Scientist: The target is a GerMN domain-containing protein from Actinomyces: MTSQTTPPPTDSTPSKRRGPKRRDVVFGLATALTLTGVGVRKWMRTPTPEPDTTPFADYFTGRAPVMSEPTVDTEHVSTKSWGVRTFLTLEENTPVEDAIALIQSAYTDLAANVEGLAHATLLIGWNGTGPAGEDLYTAIDVDLVRPRSELDFQCERLRVAAGLNQGAISDITIPLETDDAIAISHIEADSLPADAVLAPPAAADGTALAYEDRLGIGSTSLTISATSDVDLSGVPLDAVLAALPGGAEDPSREPIVTLDAVGPGYADGLPTIDIYEQDLSLDEAELILRAFDGAEGQHAIRLQVASPPDSEMRFLLTDGTLTQDPSWHTAEEEMADLLGRL

The starting design is a 92-residue minibinder: MKIVNLLRHQIHLIERKYGDEAAIVVENLREALADAAWDAKDQGDPDDNPDAFHRDFIRLFTQYADDDGVSDDTIWKFQNELTFEVHIRYLR

This is the structural model for those sequences.
Amino acid sequence: MTSQTTPPPTDSTPSKRRGPKRRDVVFGLATALTLTGVGVRKWMRTPTPEPDTTPFADYFTGRAPVMSEPTVDTEHVSTKSWGVRTFLTLEENTPVEDAIALIQSAYTDLAANVEGLAHATLLIGWNGTGPAGEDLYTAIDVDLVRPRSELDFQCERLRVAAGLNQGAISDITIPLETDDAIAISHIEADSLPADAVLAPPAAADGTALAYEDRLGIGSTSLTISATSDVDLSGVPLDAVLAALPGGAEDPSREPIVTLDAVGPGYADGLPTIDIYEQDLSLDEAELILRAFDGAEGQHAIRLQVASPPDSEMRFLLTDGTLTQDPSWHTAEEEMADLLGRL
Amino acid sequence: MKIVNLLRHQIHLIERKYGDEAAIVVENLREALADAAWDAKDQGDPDDNPDAFHRDFIRLFTQYADDDGVSDDTIWKFQNELTFEVHIRYLR
């Protein structure tokens, strides 16, 4: 412990504090490349004055369904350009279409006020009650400086996401970036809810939509990264979840399961299930792999056992048959042993 | 210290999502969080005034990222992402 504590000679040697020069040298290259053209134009630009927030505050004050007094902030980024952030809380149980109407009206009515801004975001949130009487929180982030087609896409994402709820969704969040997935959270449950996002719809115009659904099932943390192009309902999640350690018998065991419709590393687009638990034994891994017995379709399975170290295993399931991933060479003896047991 | 833990967790998620491409930003965020927590020591629990704490954190991040040459668009992206998460999960 103390041997690692020899600080840098100047302000003492713990490099964990303030040693930006070492870090800047190693991996600052991307920042330098982005700034080359900007640097020349920066020193020639006229300063941009801080924007007036009054038009944004006045527009939303007293405007249904806005419940709160709007909070409007400005931020400048390292240069003379400015952004405006408007925070709105809507009335409890505001219908999605009323939130959309507010966004569309603001886009039109504030068009002159966003001129010259680098960004003009609306962060909108409200509480409500879902179809089964459960508490539901809904939020959406939009940028009024972006094209109307992008604003319309954000509104469509909100509309589609709200339609997924069958009574177990507790949070719906539409992030600003259209490349970022729709965020869904569920009420904690003992089993997989009917509205788990496994085969979600595309936008009304057929544009593919991406979702990230976070669920607590017993002591298991489950994340589903879904896309409207891939039907994940063939993955035997119920059987997998039932095979995991933990739950009421041993709540200290907290498995992490990730189901990804198309991960960036899968050129053939296989759904991938990744299962992790810090104390997972080979016997427990066997039980989990048996949950895939007879499952249809093609899936990639990633699994790690606690001992030996570096024991990540990768399997391919093809129409009920599990095989080792032929490109994966860690833990080959363990994979062969597990497959022999099945 | 719920707001400090929330921000620490969000910074970790950014690090996992972007990897080495965000290394400078992650360092700026971590330094800003530590310094905002230090600023708050003389003023009481950050959770008693979480909006003020968050504003100080964002101000510090912006300053440190600008000093390290991070682009305007990148600074705004993370300002907005973190502000959105804090607002919907803590300040709402």

Where do they meet?

Colleague: Mainly where binder helix 4 lies across the target's strands. The target offers nonpolar surface at Phe87, Leu123 and Tyr137, alongside charged Arg85 and Asp141 and an acidic loop carrying Asp180. All structures and binding effects here are computed, not measured.

Scientist: Binder Asp68, in helix 3, has no stable target contact. Would you keep the D68H mutant or drop it?

Colleague: Either way; predicted binding hardly shifts. His68 also finds no partner, which probably explains it. The starting design remains the parent, the best so far, on which each mutant is built.

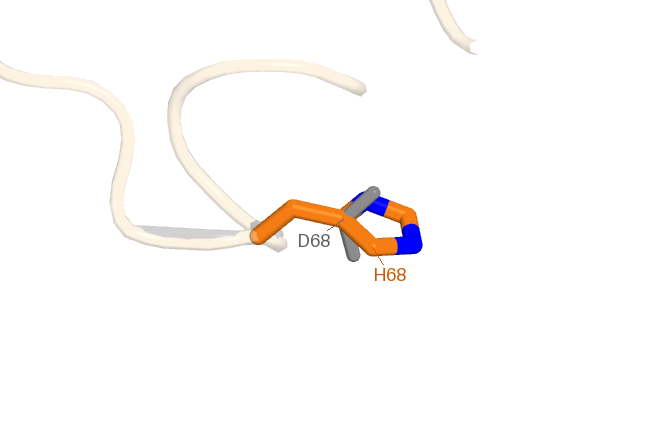
D68H, with the old binder overlaid on the new pose, the old side chain gray and the new orange; target residues, otherwise blue, are too distant to appear. The close-ups each come from a single predicted structure, whose polar contacts are dashed; a bond that most other predictions lack is treated as absent in the text.

Scientist: Binder Glu27, in helix 2, has no lasting contact, while Arg55, in helix 3, forms a salt bridge with target Asp73. Is E27K+R55K likely to harm binding?

Colleague: No, it is predicted to help greatly, and this becomes the parent. Lys55 keeps the bridge and Lys27 stays unengaged. The pose shifts, with binder Trp76 trading target Gly83 and Arg85 for Leu176 and a hydrogen bond to Glu75. That reseating may help, but neither swap can take the credit alone.

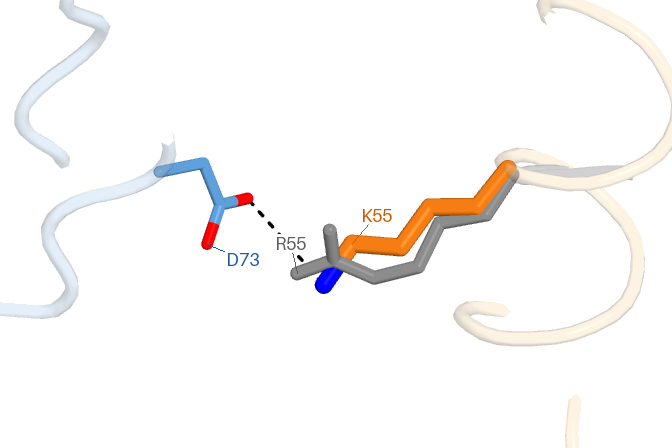
R55K beside target Asp73, with the old binder overlaid on the new pose.

Scientist: Binder Ile88, in helix 4, rests against target Tyr137 and Thr173. Which direction does binding move with I88V?

Colleague: Upward in the predictions, so I88V is carried forward. Val88 meets target Ala139 and Thr173 in a shifted pose. Valine is still nonpolar and branched, but its smaller size may let the helix settle better.

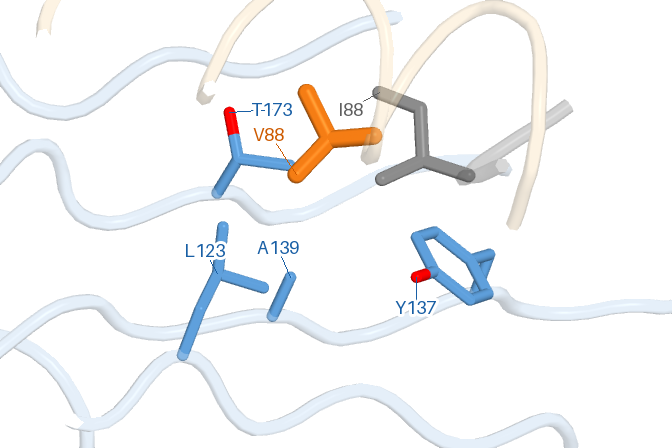
I88V among target Leu123, Tyr137, Ala139 and Thr173.

Scientist: Binder Tyr64, in helix 3, touches target Arg18, and binder loop residue Asp72 touches target Val77 and Ser78. Would you keep Y64D+D72L?

Colleague: Drop it; predicted binding suffers badly. Asp64 has no steady partner, and Leu72 retains only target Ser78. Binder Trp76 also loses its hydrogen bond to target Glu75. Lost aromatic packing or a greasy residue in a polar spot could each be responsible.

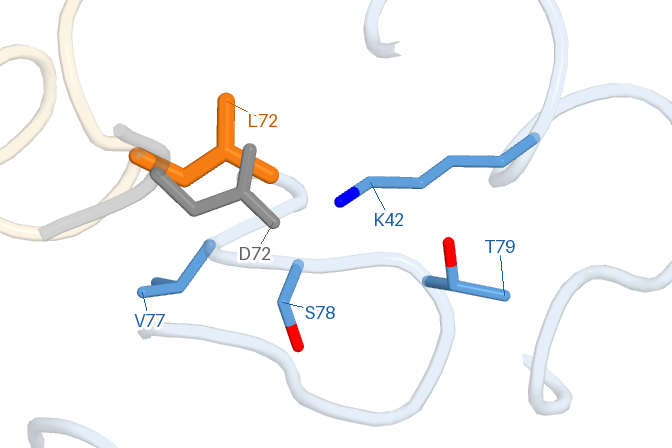
D72L near target Lys42, Val77, Ser78 and Thr79.

Scientist: Binder Glu81, in helix 4, sits close to target Asp180, another negative charge. Is E81Y likely to be harmful?

Colleague: No, it is predicted to be beneficial, and it joins the parent. Tyr81 only grazes Asp180, while binder Gln79 gains a hydrogen bond to target Arg85. Relief of charge repulsion seems a likelier cause than new packing.

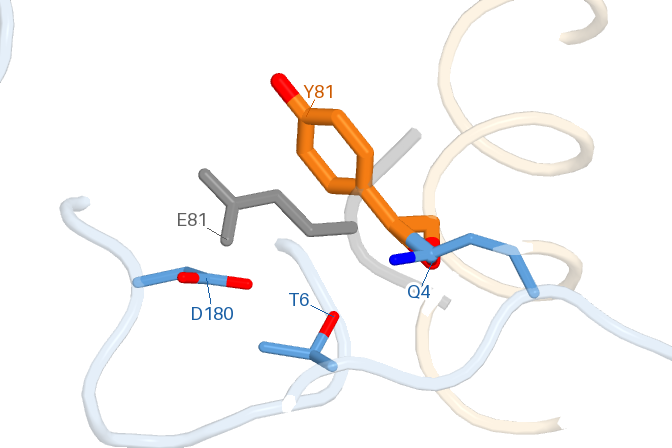
E81Y near target Gln4, Thr6 and Asp180.

Scientist: Binder loop residue Lys77 brushes target Glu177, and binder Thr83, in helix 4, lies against target Arg85 and Phe87. Which way does binding move with K77N+T83D?

Colleague: Steeply downward, by prediction, so the parent stays. The mutant cannot be placed reliably, leaving its contacts unknown. Removing a positive charge near an acidic loop may hurt, as may forcing a carboxylate against an aromatic ring.

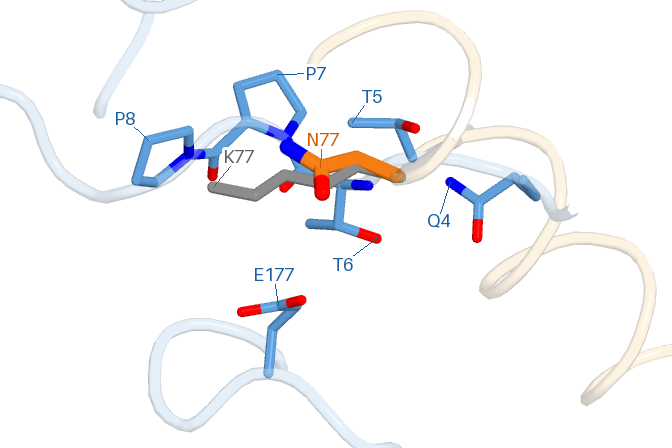
K77N, with the mutant overlaid on the parent's pose, near target Glu177 and Gln4 through Pro8.

Scientist: In this parent, binder Val88 touches target Tyr137 and Thr173. The binder's terminal Arg92 also touches Tyr137 and forms a salt bridge with target Asp171. Keep V88T+R92Y or drop it?

Colleague: Drop it; computed binding is far worse. Thr88 moves to target Leu123, and Tyr92 meets target Thr89 and Tyr137, without the salt bridge. Losing that charge pair and adding a hydroxyl at a nonpolar contact are both plausible costs, inseparable here.

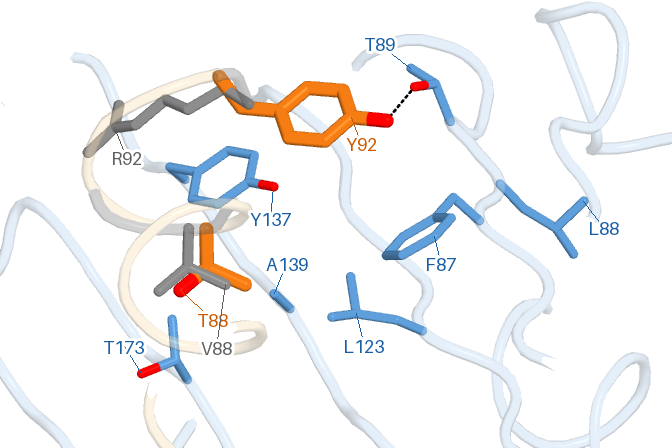
V88T+R92Y with target residues including Thr89, Leu123, Tyr137 and Thr173.

Scientist: Binder Leu82 is in helix 4 but has no consistent target contact. Is L82Q likely to harm binding?

Colleague: Yes, the predicted harm is large, so leucine stays. Gln82 has no steady partner either, yet the binder adopts a different pose. The contacts don't explain this; perhaps leucine braces the helix against the binder's own core.

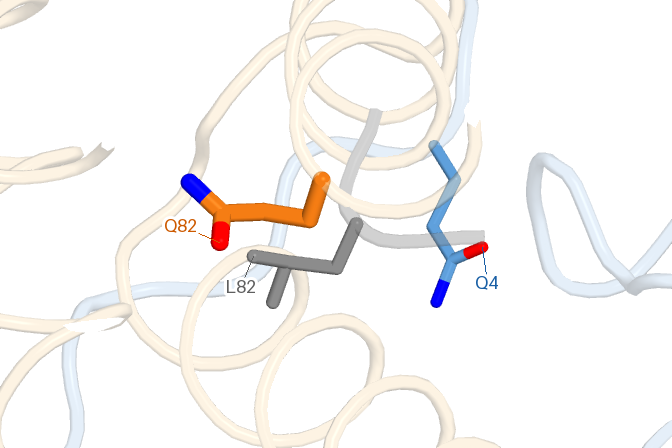
L82Q with target Gln4.

Scientist: Binder Asp72 lies against target Val77 and Ser78. Where does binding go with D72E?

Colleague: Nowhere; the prediction stays about flat, and the parent stands. Glu72 touches Ser78 and hydrogen-bonds to it, but leaves Val77. This loop position seems to accept either acidic side chain.

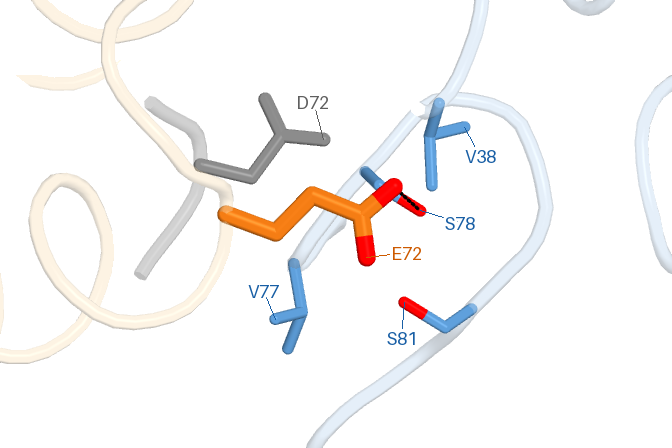
D72E near target Val38, Val77, Ser78 and Ser81.

Scientist: Its neighbour in the binder loop, Ser71, has no regular target partner. Would you keep S71Y?

Colleague: Either way; modelled binding is much the same, so the parent keeps serine. Tyr71 forms no lasting contact, so the added ring apparently has nothing to grip.

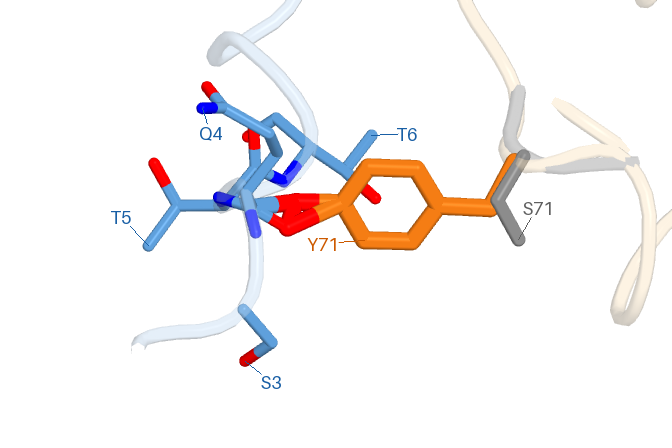
S71Y near target Ser3 through Thr6, with the old binder overlaid on the new pose.

Scientist: Binder Ile24, in helix 2, has no stable contact. Binder Phe84, in helix 4, nestles among target Leu123, Asp141, Thr173, Ile174 and Pro175. Is I24F+F84V likely to be harmful?

Colleague: Yes, it is predicted to be very harmful and is set aside. The pose changes, Phe24 stays unengaged, and Val84 reaches only target Leu123 and Asp141. Lost packing is a suspect, though extra bulk at binder position 24 could also disturb the fold.

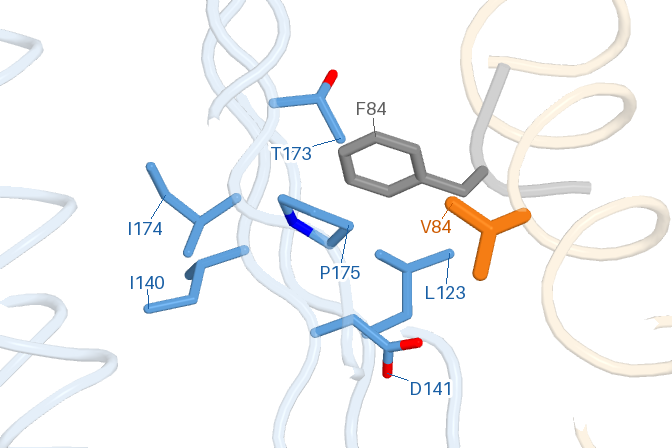
F84V in the double mutant, among target Leu123, Asp141, Thr173, Ile174 and Pro175.

Scientist: Binder Ile58, in helix 3, has no persistent target contact. Which direction does binding move with I58M?

Colleague: It is predicted to stay level, leaving the parent unchanged. Met58 is likewise unengaged, and one nonpolar side chain probably stands in for another. Binder Gln79 loses its hydrogen bond to target Arg85 at no evident cost.

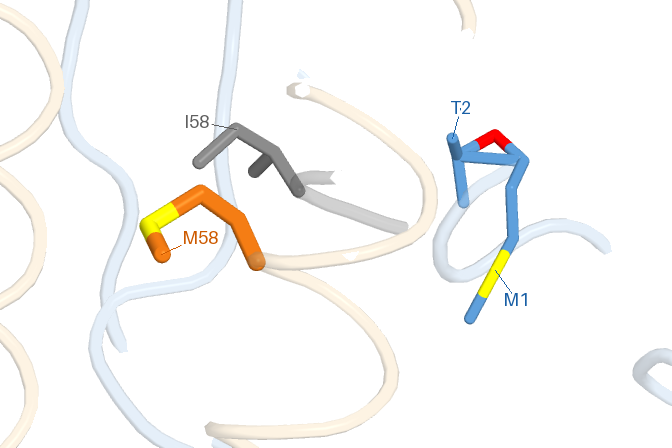
I58M with target Met1 and Thr2.

Scientist: Binder Tyr81 just skims target Asp180. Would you keep Y81F or drop it?

Colleague: Either way; expected binding barely moves, and tyrosine stays. Phe81 rests against Asp180. The hydroxyl appears dispensable, which fits the idea that shedding the negative charge is what matters here.

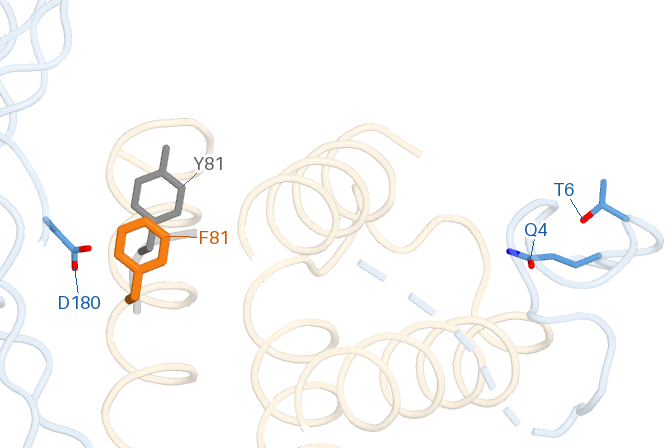
Y81F near target Gln4, Thr6 and Asp180.

Scientist: Binder Phe84 spans target Leu123, Asp141 and Thr173 through Pro175. Is F84V alone likely to harm binding?

Colleague: Yes, predicted binding falls sharply, so phenylalanine stays. Val84 again loses target Thr173 through Pro175, and the binder sits differently. This swap is damaging even without I24F, probably because valine cannot fill the ring's space.

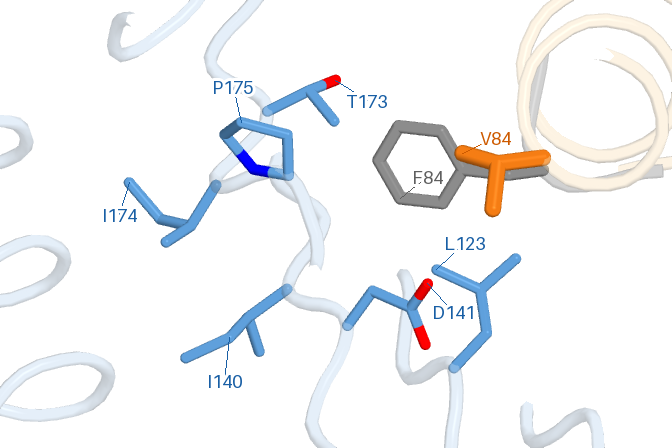
F84V alone, among target Leu123, Asp141, Thr173, Ile174 and Pro175.

Scientist: Binder Asn80, in helix 4, hydrogen-bonds to target Arg85 and Asp141. Which way does binding move with N80S?

Colleague: Far downward in the predictions, so the parent holds. Ser80 bonds only to Arg85, in a different pose. Asparagine's amide can accept a hydrogen bond from arginine while donating one to aspartate; serine is probably too short to do both.

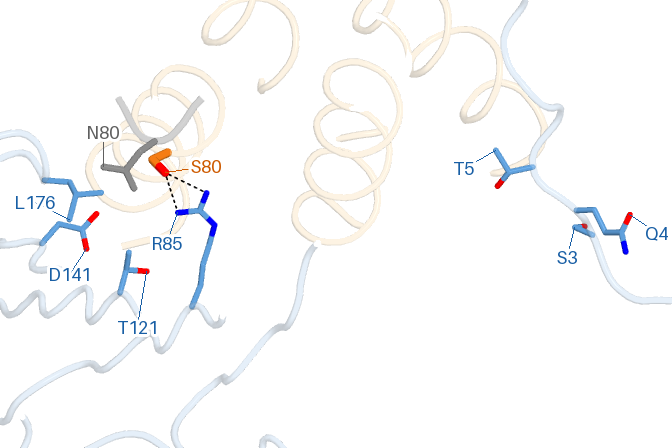
N80S with target residues including Arg85, Thr121, Asp141 and Leu176.

Scientist: Which design comes out best overall?

Colleague: The one carrying E27K+R55K+E81Y+I88V. It is predicted to bind far better than the start, with a confidently modelled interface: MKIVNLLRHQIHLIERKYGDEAAIVVKNLREALADAAWDAKDQGDPDDNPDAFHKDFIRLFTQYADDDGVSDDTIWKFQNYLTFEVHVRYLR

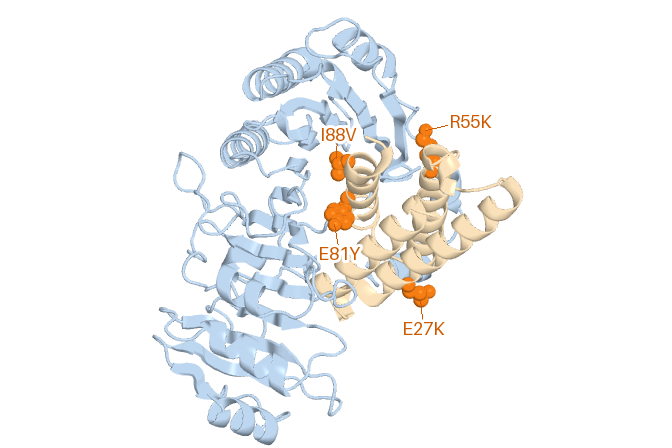
The final complex, with the target pale blue, the binder pale orange and side chains that differ from the start as orange spheres.

Scientist: What does this target want from a binder?

Colleague: The predictions favor a helix across its strands, with a large aromatic at binder position 84 and an amide at 80 linking target Arg85 and Asp141. They prefer valine to isoleucine at binder position 88, and an uncharged ring to glutamate at 81, beside target Asp180.

Around these, the best model has binder Trp76, Thr83 and His87 lying against the strands, and binder Lys55 and Arg92 pairing with target Asp73 and Asp171, respectively, though no mutant isolates their contributions. Binder positions 58, 68 and 71 tolerate the swaps tried, and 72 takes either acid.

The predictions argue against shrinking binder residues 80 or 84, placing an acid at 81, or making Leu82 polar, even though it has no steady hold on the target.